The target is a DUF4189 domain-containing protein from an unclassified Shimia, possibly just one domain of it.

Target sequence: MRFIKPMLGLILLVQASASRAGDCGYEACWGAVAIGPNGAWGYSHSQQSESEARLSVRSACEDDCNVIETFYNACGVLAEASNGGWGFGTADTTARAAETALEYCDGYGSNCEVRVWVCSK

Starting nanobody, numbered sequentially along the chain: EVQLVESGGGLVQAGGSLRLSCVASGIIIEISFMAWYRQPPGNERDWVATISGDDTDYADSVKGRFTVSRDNAKNTLYLQMNSLEPEDTATYYCWDFNKRIWGQGTLVTVSS

Computed backbone of the complex, before any changes:
């Protein structure tokens, strides 16, 4: 079965970063980034679980965000286009995460810019 | 029109220090998502540091030695480089992620 390769090819390799323990004191240091209509945005980091990171970022966004992405032991970036399109990137560095977020955002809209980022390591 | 101009490069002995500047026009450094990159001779550009607001991130190879900062009044981004090593020899560039603009670069040569 060859269908596995495409999804593997990129990622995993990248999964090399998964060997990192979090600097926040937990094995997995969960973070989240979020954006919403009308310019809302928020982030959270150093949370014990995905659900805590998600709740924290919803609170930071005052429930005004409709796009929420979570990650752990990494940096996360959301980019947003002028038409409301968006892209998410996660990587071991802010630069790689931003590059990925902008690349995906460019596929869905124009004038993509980084709106929010955080590292949770 | 966005323009980034790096300066401050030169020849320095190992163990020395150097501060690079990146003067910006057409963007406001205070609210920008920016980075320093470097390109060693014959190699690809490598990320060095990112700054956005008061938050920074550094490549492992420079942590504890390099500090990125900015002066909002002069619309200038800085890279303070301490404890320089020959491996830090490269052309250094500033980069704006949102405008997708590079400066022309400034050469740093660290001699042993």
């Amino acid at each position: 079965m060859r269908f596995i390769k495409p999804m593997l090819g990129l990622i995993l390799l990248v999964q090399a970063s998964a060997s990192r323990a979090g600097d926040c004191g937990y094995e997995a240091c969960w973070g989240a980034v979020a954006i919403g209509p009308n310019g809302a945005w928020g982030y959270s980091h150093s949370q014990q679980s995905e659900s805590e990171a998600r709740l924290s970022v919803r609170s930071a966004c005052e429930d005004d965000c409709n796009v929420i992405e979570t990650f752990y032991n990494a940096c996360g970036v959301l980019a947003e286009a002028s038409n409301g399109g968006w892209g998410f990137g996660t990587a071991d560095t802010t630069a790689r995460a931003a590059e990925t977020a902008l690349e995906y955002c460019d596929g869905y809209g124009s004038n993509c810019e980084v709106r929010v980022w955080v590292c949770s390591k | 029109e966005v323009q980034l101009v790096e300066s401050g490069g030169g020849l320095v002995q190992a163990g020395g220090s150097l501060r690079l500047s990146c003067v910006a026009s057409g963007i406001i450094i205070e609210i920008s998502f920016m980075a320093w990159y470097r390109q060693p001779p014959g190699n690809e550009r490598d990320w060095v540091a990112t700054i956005s607001g008061d938050d920074t991130d550094y490549a492992d190879s420079v942590k504890g030695r390099f500090t990125v900062s900015r002066d909002n009044a002069k619309n200038t981004l800085y890279l303070q480089m301490n404890s320089l090593e020959p491996e830090d020899t490269a052309t250094y560039y500033c980069w704006d992620f949102n405008k997708r603009i590079w400066g022309q670069g400034t050469l740093v040569t660290v001699s042993s």

All structures and effects on binding described here are computational predictions, and none was measured.

## Candidate 1: T50I

What T50I produced was weaker predicted binding than the starting design, which remained the current lead. In the binder's CDR2, Thr50 had hydrogen-bonded to Thr94 on a target helix. Isoleucine lay against target Thr94 and Ala95 but had no hydroxyl to make that bond. Binder Asp57 also lost its bond to the Thr94 backbone, suggesting that the extra hydrocarbon disturbed a small polar network.

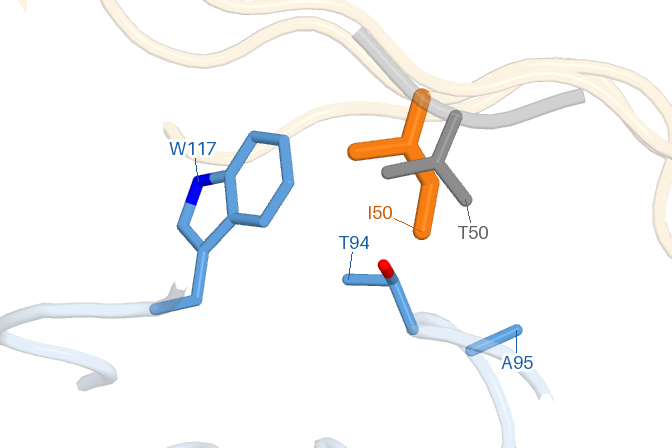
T50I is shown near target Thr94, Ala95 and Trp117, with the old side chain gray, the new one orange and target residues blue. Here and below, any dashes link polar atoms that lie close in one sampled model; a bond that most other predictions lack is treated as absent in the text.

## Candidate 2: F33N/S52V/K99N

Relative to the current lead, F33N/S52V/K99N greatly weakened the predicted association and was dropped. Binder Phe33, in CDR1, had covered target Ala98, Val114 and Trp117. Binder Ser52, in CDR2, had hydrogen-bonded to Trp117, while Lys99, in CDR3, only grazed target Glu113. Losing both an aromatic ring and a hydroxyl may have loosened the hold on Trp117, but no reliable bound structure emerged to show this.

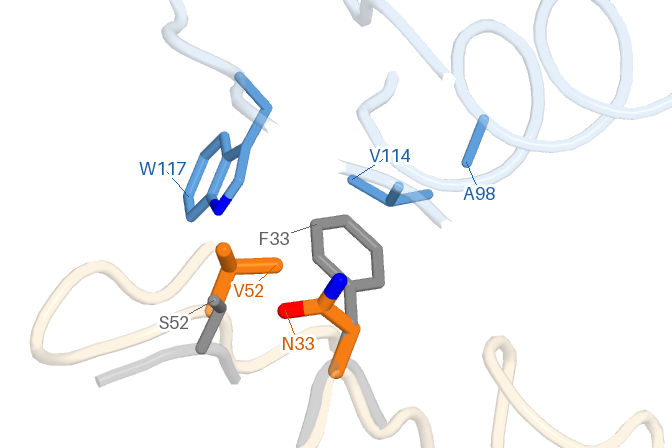
F33N and S52V are overlaid on the earlier pose beside target Ala98, Val114 and Trp117.

## Candidate 3: I28S/F33L/D55L

In silico, the I28S/F33L/D55L variant's affinity improved, and it became the current lead. Binder Leu33 kept the contacts with target Val114 and Trp117 but no longer reached Ala98. In CDR2, Asp55 had rested on target Trp117, and leucine there also reached Tyr43 and Val118. Binder position 28 made no lasting contact either way. Replacing a charge with hydrocarbon plausibly suited this nonpolar surface, although no swap was tested alone.

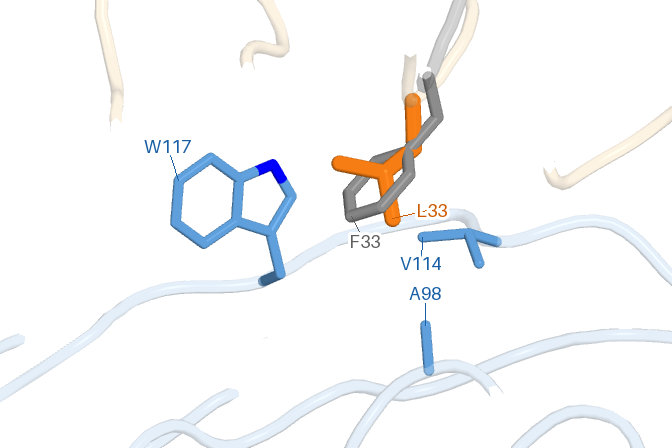
F33L is shown with target Ala98, Val114 and Trp117.

## Candidate 4: S52N/F97L

S52N/F97L produced much weaker predicted binding and was set aside. Binder Ser52 had sat against target Trp117, and Phe97, in CDR3, had spanned Ala95, Ala98 and Leu102 on the target helix. Alanines leave room for a broad ring, which leucine may have filled poorly. The variant could not be placed with confidence, however, and Asn52 may have contributed.

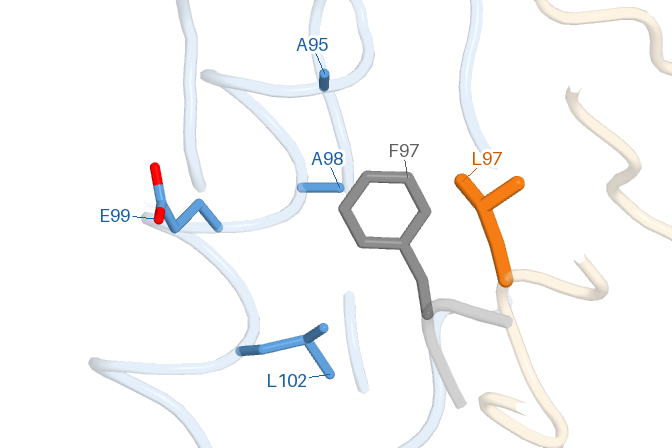
F97L is shown with target Ala95, Ala98, Glu99 and Leu102.

## Candidate 5: L33N/S52W/R100S

L33N/S52W/R100S left the predicted association about the same, so the current lead stayed. Binder Asn33 traded leucine's nonpolar contacts for a hydrogen bond to target Trp117. Binder Trp52 spread beyond Trp117 onto target Trp41 and Val116. In CDR3, Ser100 gave up arginine's contact with target Leu102 and its salt bridge to Asp106. Gains around the tryptophans may have offset the losses along the helix.

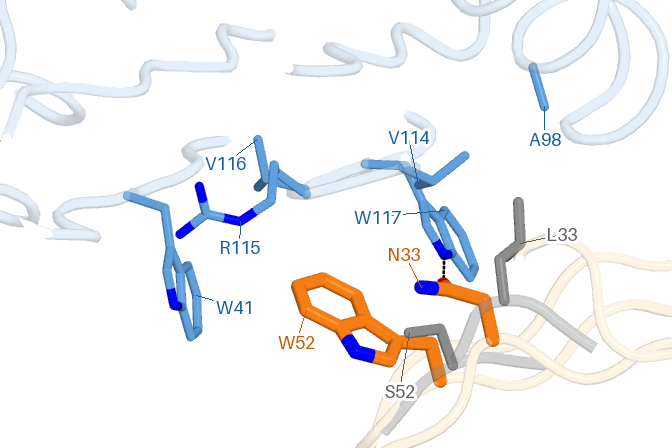
S52W and L33N are shown with target residues including Trp41, Val114, Val116 and Trp117.

## Candidate 6: T56V/R100V

The computed affinity of T56V/R100V fell far below that of the current lead, and no dependable pose was found. Binder Thr56, in CDR2, had only brushed target Trp117, whereas Arg100 had engaged target Leu102 and Asp106. Valine cannot form a salt bridge, but candidate 5 had lost the same bridge without a net cost, so that loss may not be the whole explanation.

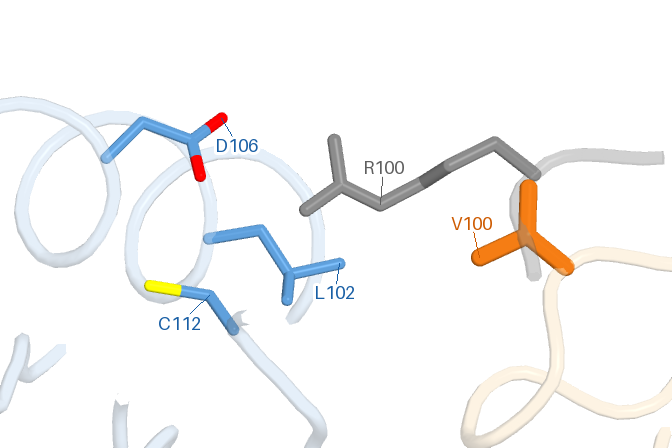
R100V is shown with target Leu102, Asp106 and Cys112.

## Candidate 7: N98Q

What N98Q produced was far weaker predicted binding, and it was discarded. Binder Asn98, in CDR3, had leaned on target Glu113 and hydrogen-bonded to the backbone of Val114. Glutamine, one methylene longer, lost that bond and only skimmed the strand. A new salt bridge from binder Lys99 to target Glu113 did not compensate. Backbone groups have little freedom to move, so the reach of this side chain probably mattered.

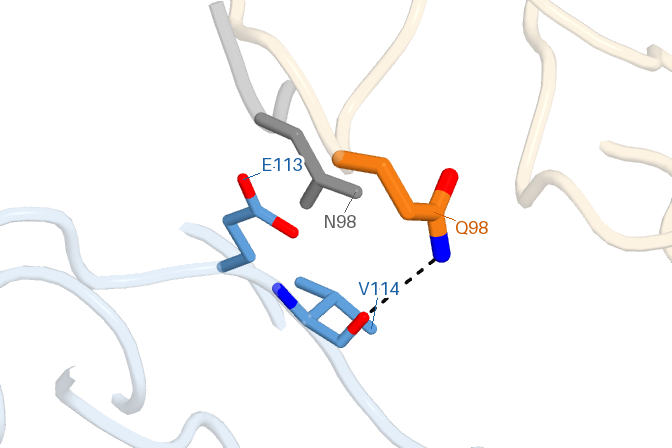
N98Q is shown with target Glu113 and Val114.

## Candidate 8: D57E

Relative to the current lead, D57E strengthened the predicted association and was carried forward. Like aspartate, binder Glu57 hydrogen-bonded to both the backbone and side chain of target Thr94, but it touched Thr93 in place of Cys119. Binder Tyr37 gained a hydrogen bond to target Glu99, and binder Phe97 a backbone bond to Val114, while binder Thr50 let go of Thr94. The longer carboxylate arm seemingly allowed the nanobody to settle differently while keeping its anchor.

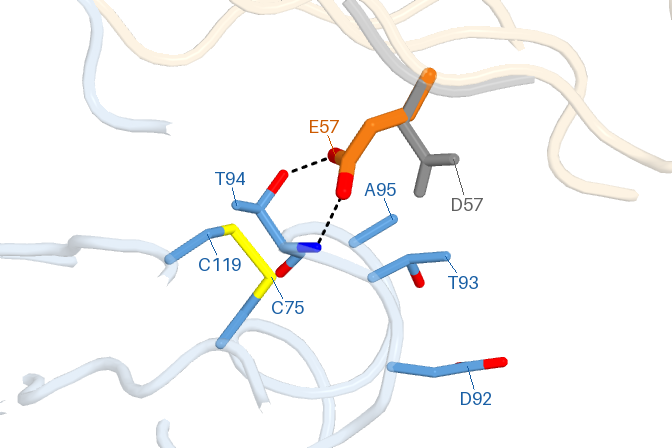
D57E is shown near target Thr93, Thr94, Ala95 and Cys119, with the old binder laid onto the new pose.

## Candidate 9: L55M

In silico, L55M sharply reduced affinity relative to the current lead and was not kept. Binder Leu55 had by now come to rest on target Cys119, and methionine touched the same residue. Methionine is more flexible and can cost more to hold still, but the contacts did not explain so large a decline.

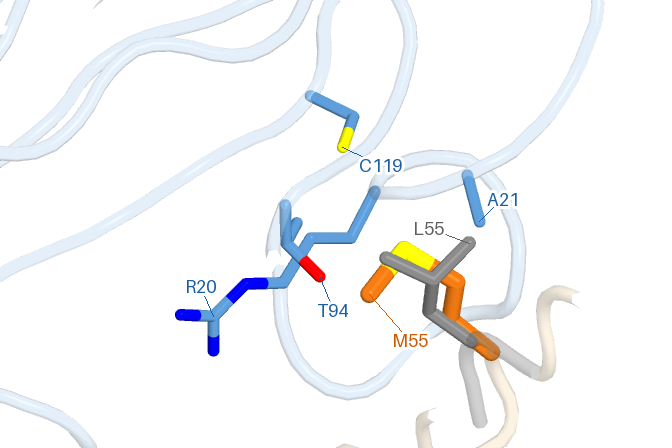
L55M is shown with target Arg20, Ala21, Thr94 and Cys119.

## Candidate 10: S52R/D54L/E57K

S52R/D54L/E57K produced much weaker predicted binding, with no credible bound arrangement, and the current lead held. Binder Ser52 had hydrogen-bonded to target Trp117, and Asp54 had made no regular contact. Binder Glu57 had bonded to target Thr94 near the start of the helix, where exposed backbone amides tend to favor a negative charge. Lysine would suit that site poorly, though its effect could not be separated from the others.

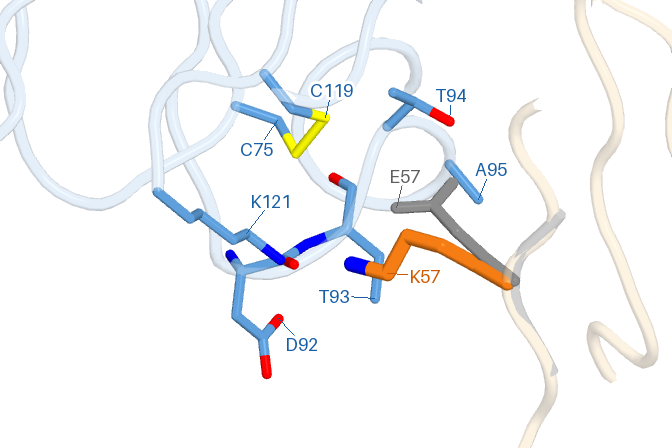
E57K is overlaid on the earlier pose near target Asp92, Thr93, Thr94 and Lys121.

## Candidate 11: T50E/E57L

Relative to the current lead, T50E/E57L severely weakened the predicted association and was rejected. Binder Thr50 had been only lightly touching target Thr94 and Ala95. Leucine at binder position 57 could not make glutamate's hydrogen bonds to Thr94, and a carboxylate at position 50 apparently offered no substitute. The pose was too uncertain to say more.

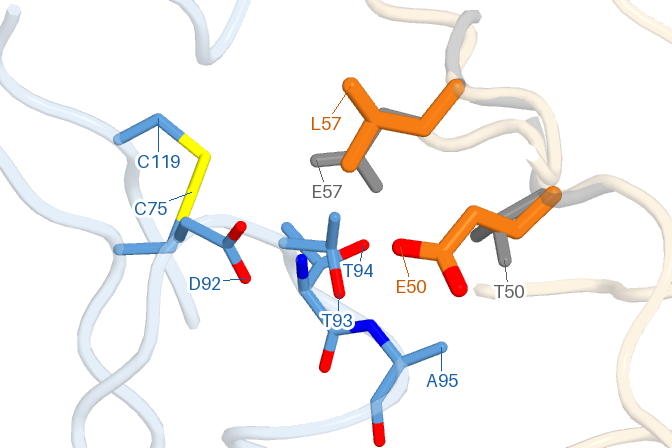
E57L and T50E are overlaid on the earlier pose near target Thr93, Thr94 and Ala95.

## Candidate 12: S52G/N98S

The modelled affinity of S52G/N98S rose, making it the current lead. Binder Gly52 lost serine's side-chain contact but hydrogen-bonded to target Trp117 through its backbone. Binder Ser98 preserved asparagine's bond to the target Val114 backbone and rested on Glu113 instead of Trp117. Binder Leu33 regained target Val114 and Leu55 reached Thr94, although the bonds gained in candidate 8 disappeared. Together, the smaller residues may have allowed a snugger fit against the strand.

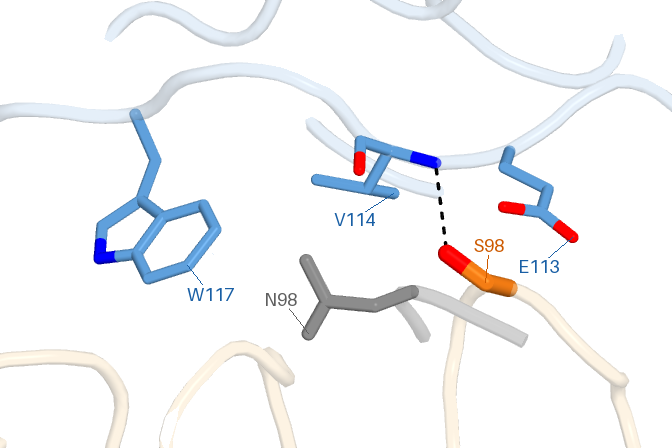
N98S is shown with target Glu113, Val114 and Trp117.

## Candidate 13: I31Y/G52R/E57S

What I31Y/G52R/E57S produced was a steep drop in predicted binding, and it went no further. Binder Ile31, in CDR1, had been at the fringe of target Trp117. Arginine added bulk and charge where binder Gly52 had bonded to that tryptophan, and serine probably lacked the reach of Glu57 toward target Thr94. Without a trustworthy pose, neither explanation could be confirmed.

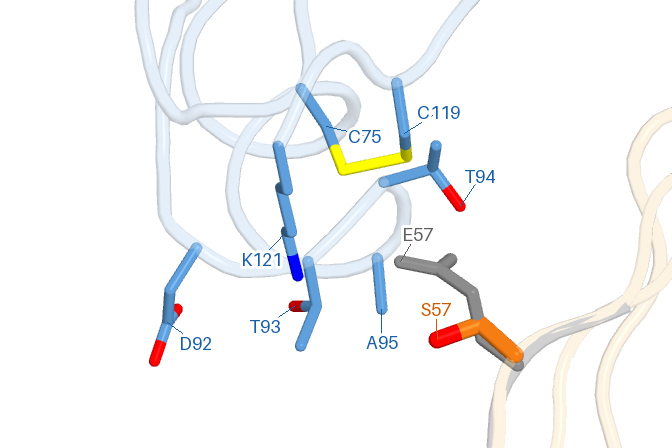
E57S is overlaid on the earlier pose near target Thr93, Thr94, Ala95 and Cys119.

## Candidate 14: L55I/S98H

L55I/S98H weakened the predicted association, leaving the current lead in place. Binder Ile55 kept leucine's contacts with target Thr94 and Cys119 and added Val118. Binder His98 retained the bond to the target Val114 backbone but lost contact with Glu113, and binder Leu33 slipped off Val114. Histidine may have fitted less well than serine, but new contacts appeared elsewhere too, leaving the cause unclear.

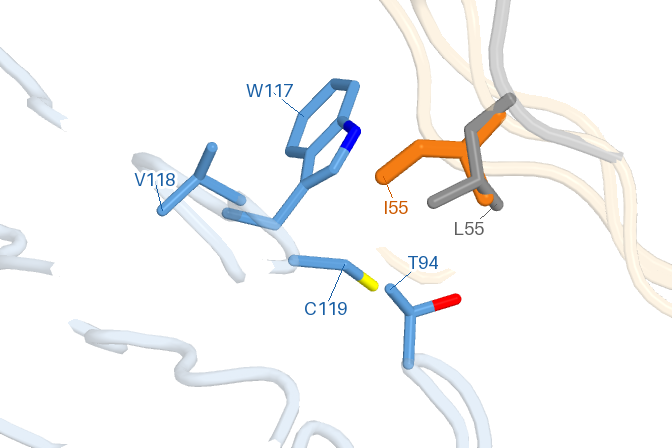
L55I is shown with target Thr94, Trp117, Val118 and Cys119, with the old binder laid onto the new pose.

## Candidate 15: G52R/F97Y

In silico, the affinity of G52R/F97Y declined steeply from that of the current lead, and no convincing complex formed. Binder Phe97 had lain on target Ala95 and Ala98, where tyrosine would bring a hydroxyl to a nonpolar patch. Arginine again replaced the glycine bonded to target Trp117. Every candidate with binder Arg52 had fared badly, though always alongside other swaps, so Tyr97 could not be singled out.

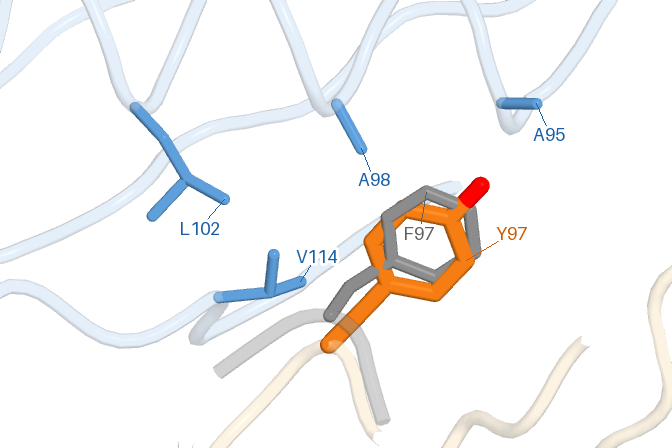
F97Y is shown with target Ala95, Ala98, Leu102 and Val114.

## Candidate 16: L33Y/S98H

L33Y/S98H produced far weaker predicted binding and was not adopted. Binder Tyr33 touched target Val114 and Trp117 as leucine had, but His98 hydrogen-bonded to target Glu113 instead of the Val114 backbone. The nanobody shifted, pulling its Leu55 off target Thr94 and Cys119. Two larger side chains near the same strand may have pushed it out of register.

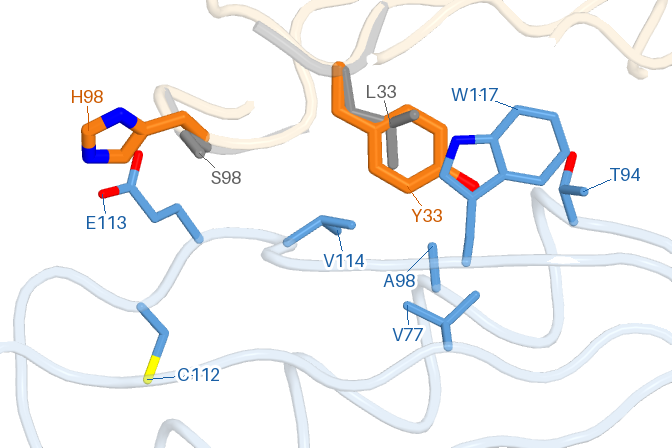
L33Y and S98H are shown near target Glu113, Val114 and Trp117, with the old binder laid onto the new pose.

## Candidate 17: G52M/G53L/R100S

Relative to the current lead, G52M/G53L/R100S weakened the predicted association and was not retained. Binder Met52 exchanged glycine's backbone bond for contacts with target Val114, Arg115 and Trp117. Binder Leu53 reached target Trp41, where glycine had only grazed Trp117. Binder Ser100 again gave up target Leu102 and Asp106. The added nonpolar contact apparently did not repay these losses.

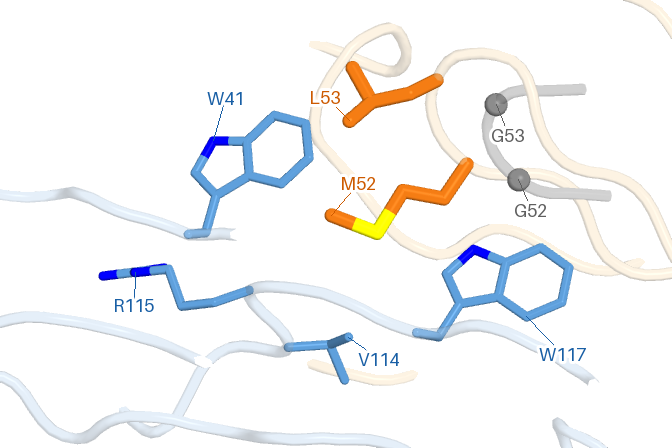
G52M and G53L are shown with target Trp41, Val114, Arg115 and Trp117.

## What the target wants

The best design was candidate 12, which carried I28S/F33L/S52G/D55L/D57E/N98S. It had a confidently modelled interface and was predicted to bind far better than the starting nanobody.

Final sequence: EVQLVESGGGLVQAGGSLRLSCVASGISIEISLMAWYRQPPGNERDWVATIGGDLTEYADSVKGRFTVSRDNAKNTLYLQMNSLEPEDTATYYCWDFSKRIWGQGTLVTVSS

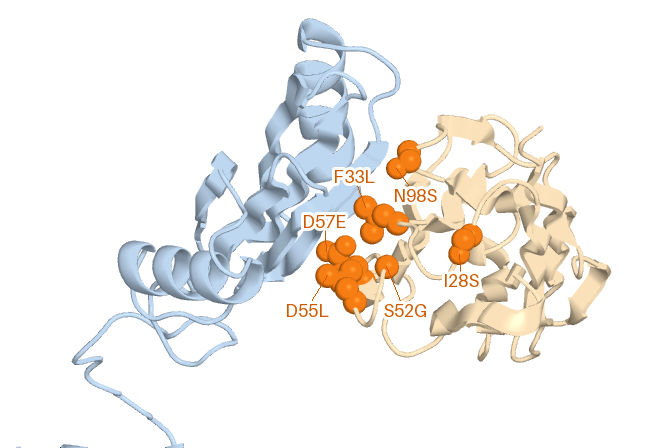
The final complex is shown with the target pale blue, the binder pale orange and side chains that differ from the start as orange spheres.

The predictions favored a binder that gripped both the target's helix and its strand. At the start of the helix, they favored a carboxylate at binder position 57, preferably glutamate, bonded to target Thr94. Binder Trp47, in the framework, covered target Thr93 and Ala95, and Phe97 covered Ala95 and Ala98. Farther along, binder Arg100 paired with target Asp106, although one combination tolerated its loss.

Along the strand, they favored a short polar residue at binder position 98 that could bond to the target Val114 backbone, with Lys99 pairing with target Glu113. Leucine suited binder position 33, against target Val114 and Trp117, and position 55, against Thr94 and Cys119. Glycine served at binder position 52 beside target Trp117, though tryptophan was also accommodated in one combination.

Single swaps argued against Ile50, Met55 and Gln98 in the binder. With less certainty, because the swaps came in groups, the predictions also disfavored Arg52, His98, replacing Phe97 and removing the carboxylate at position 57.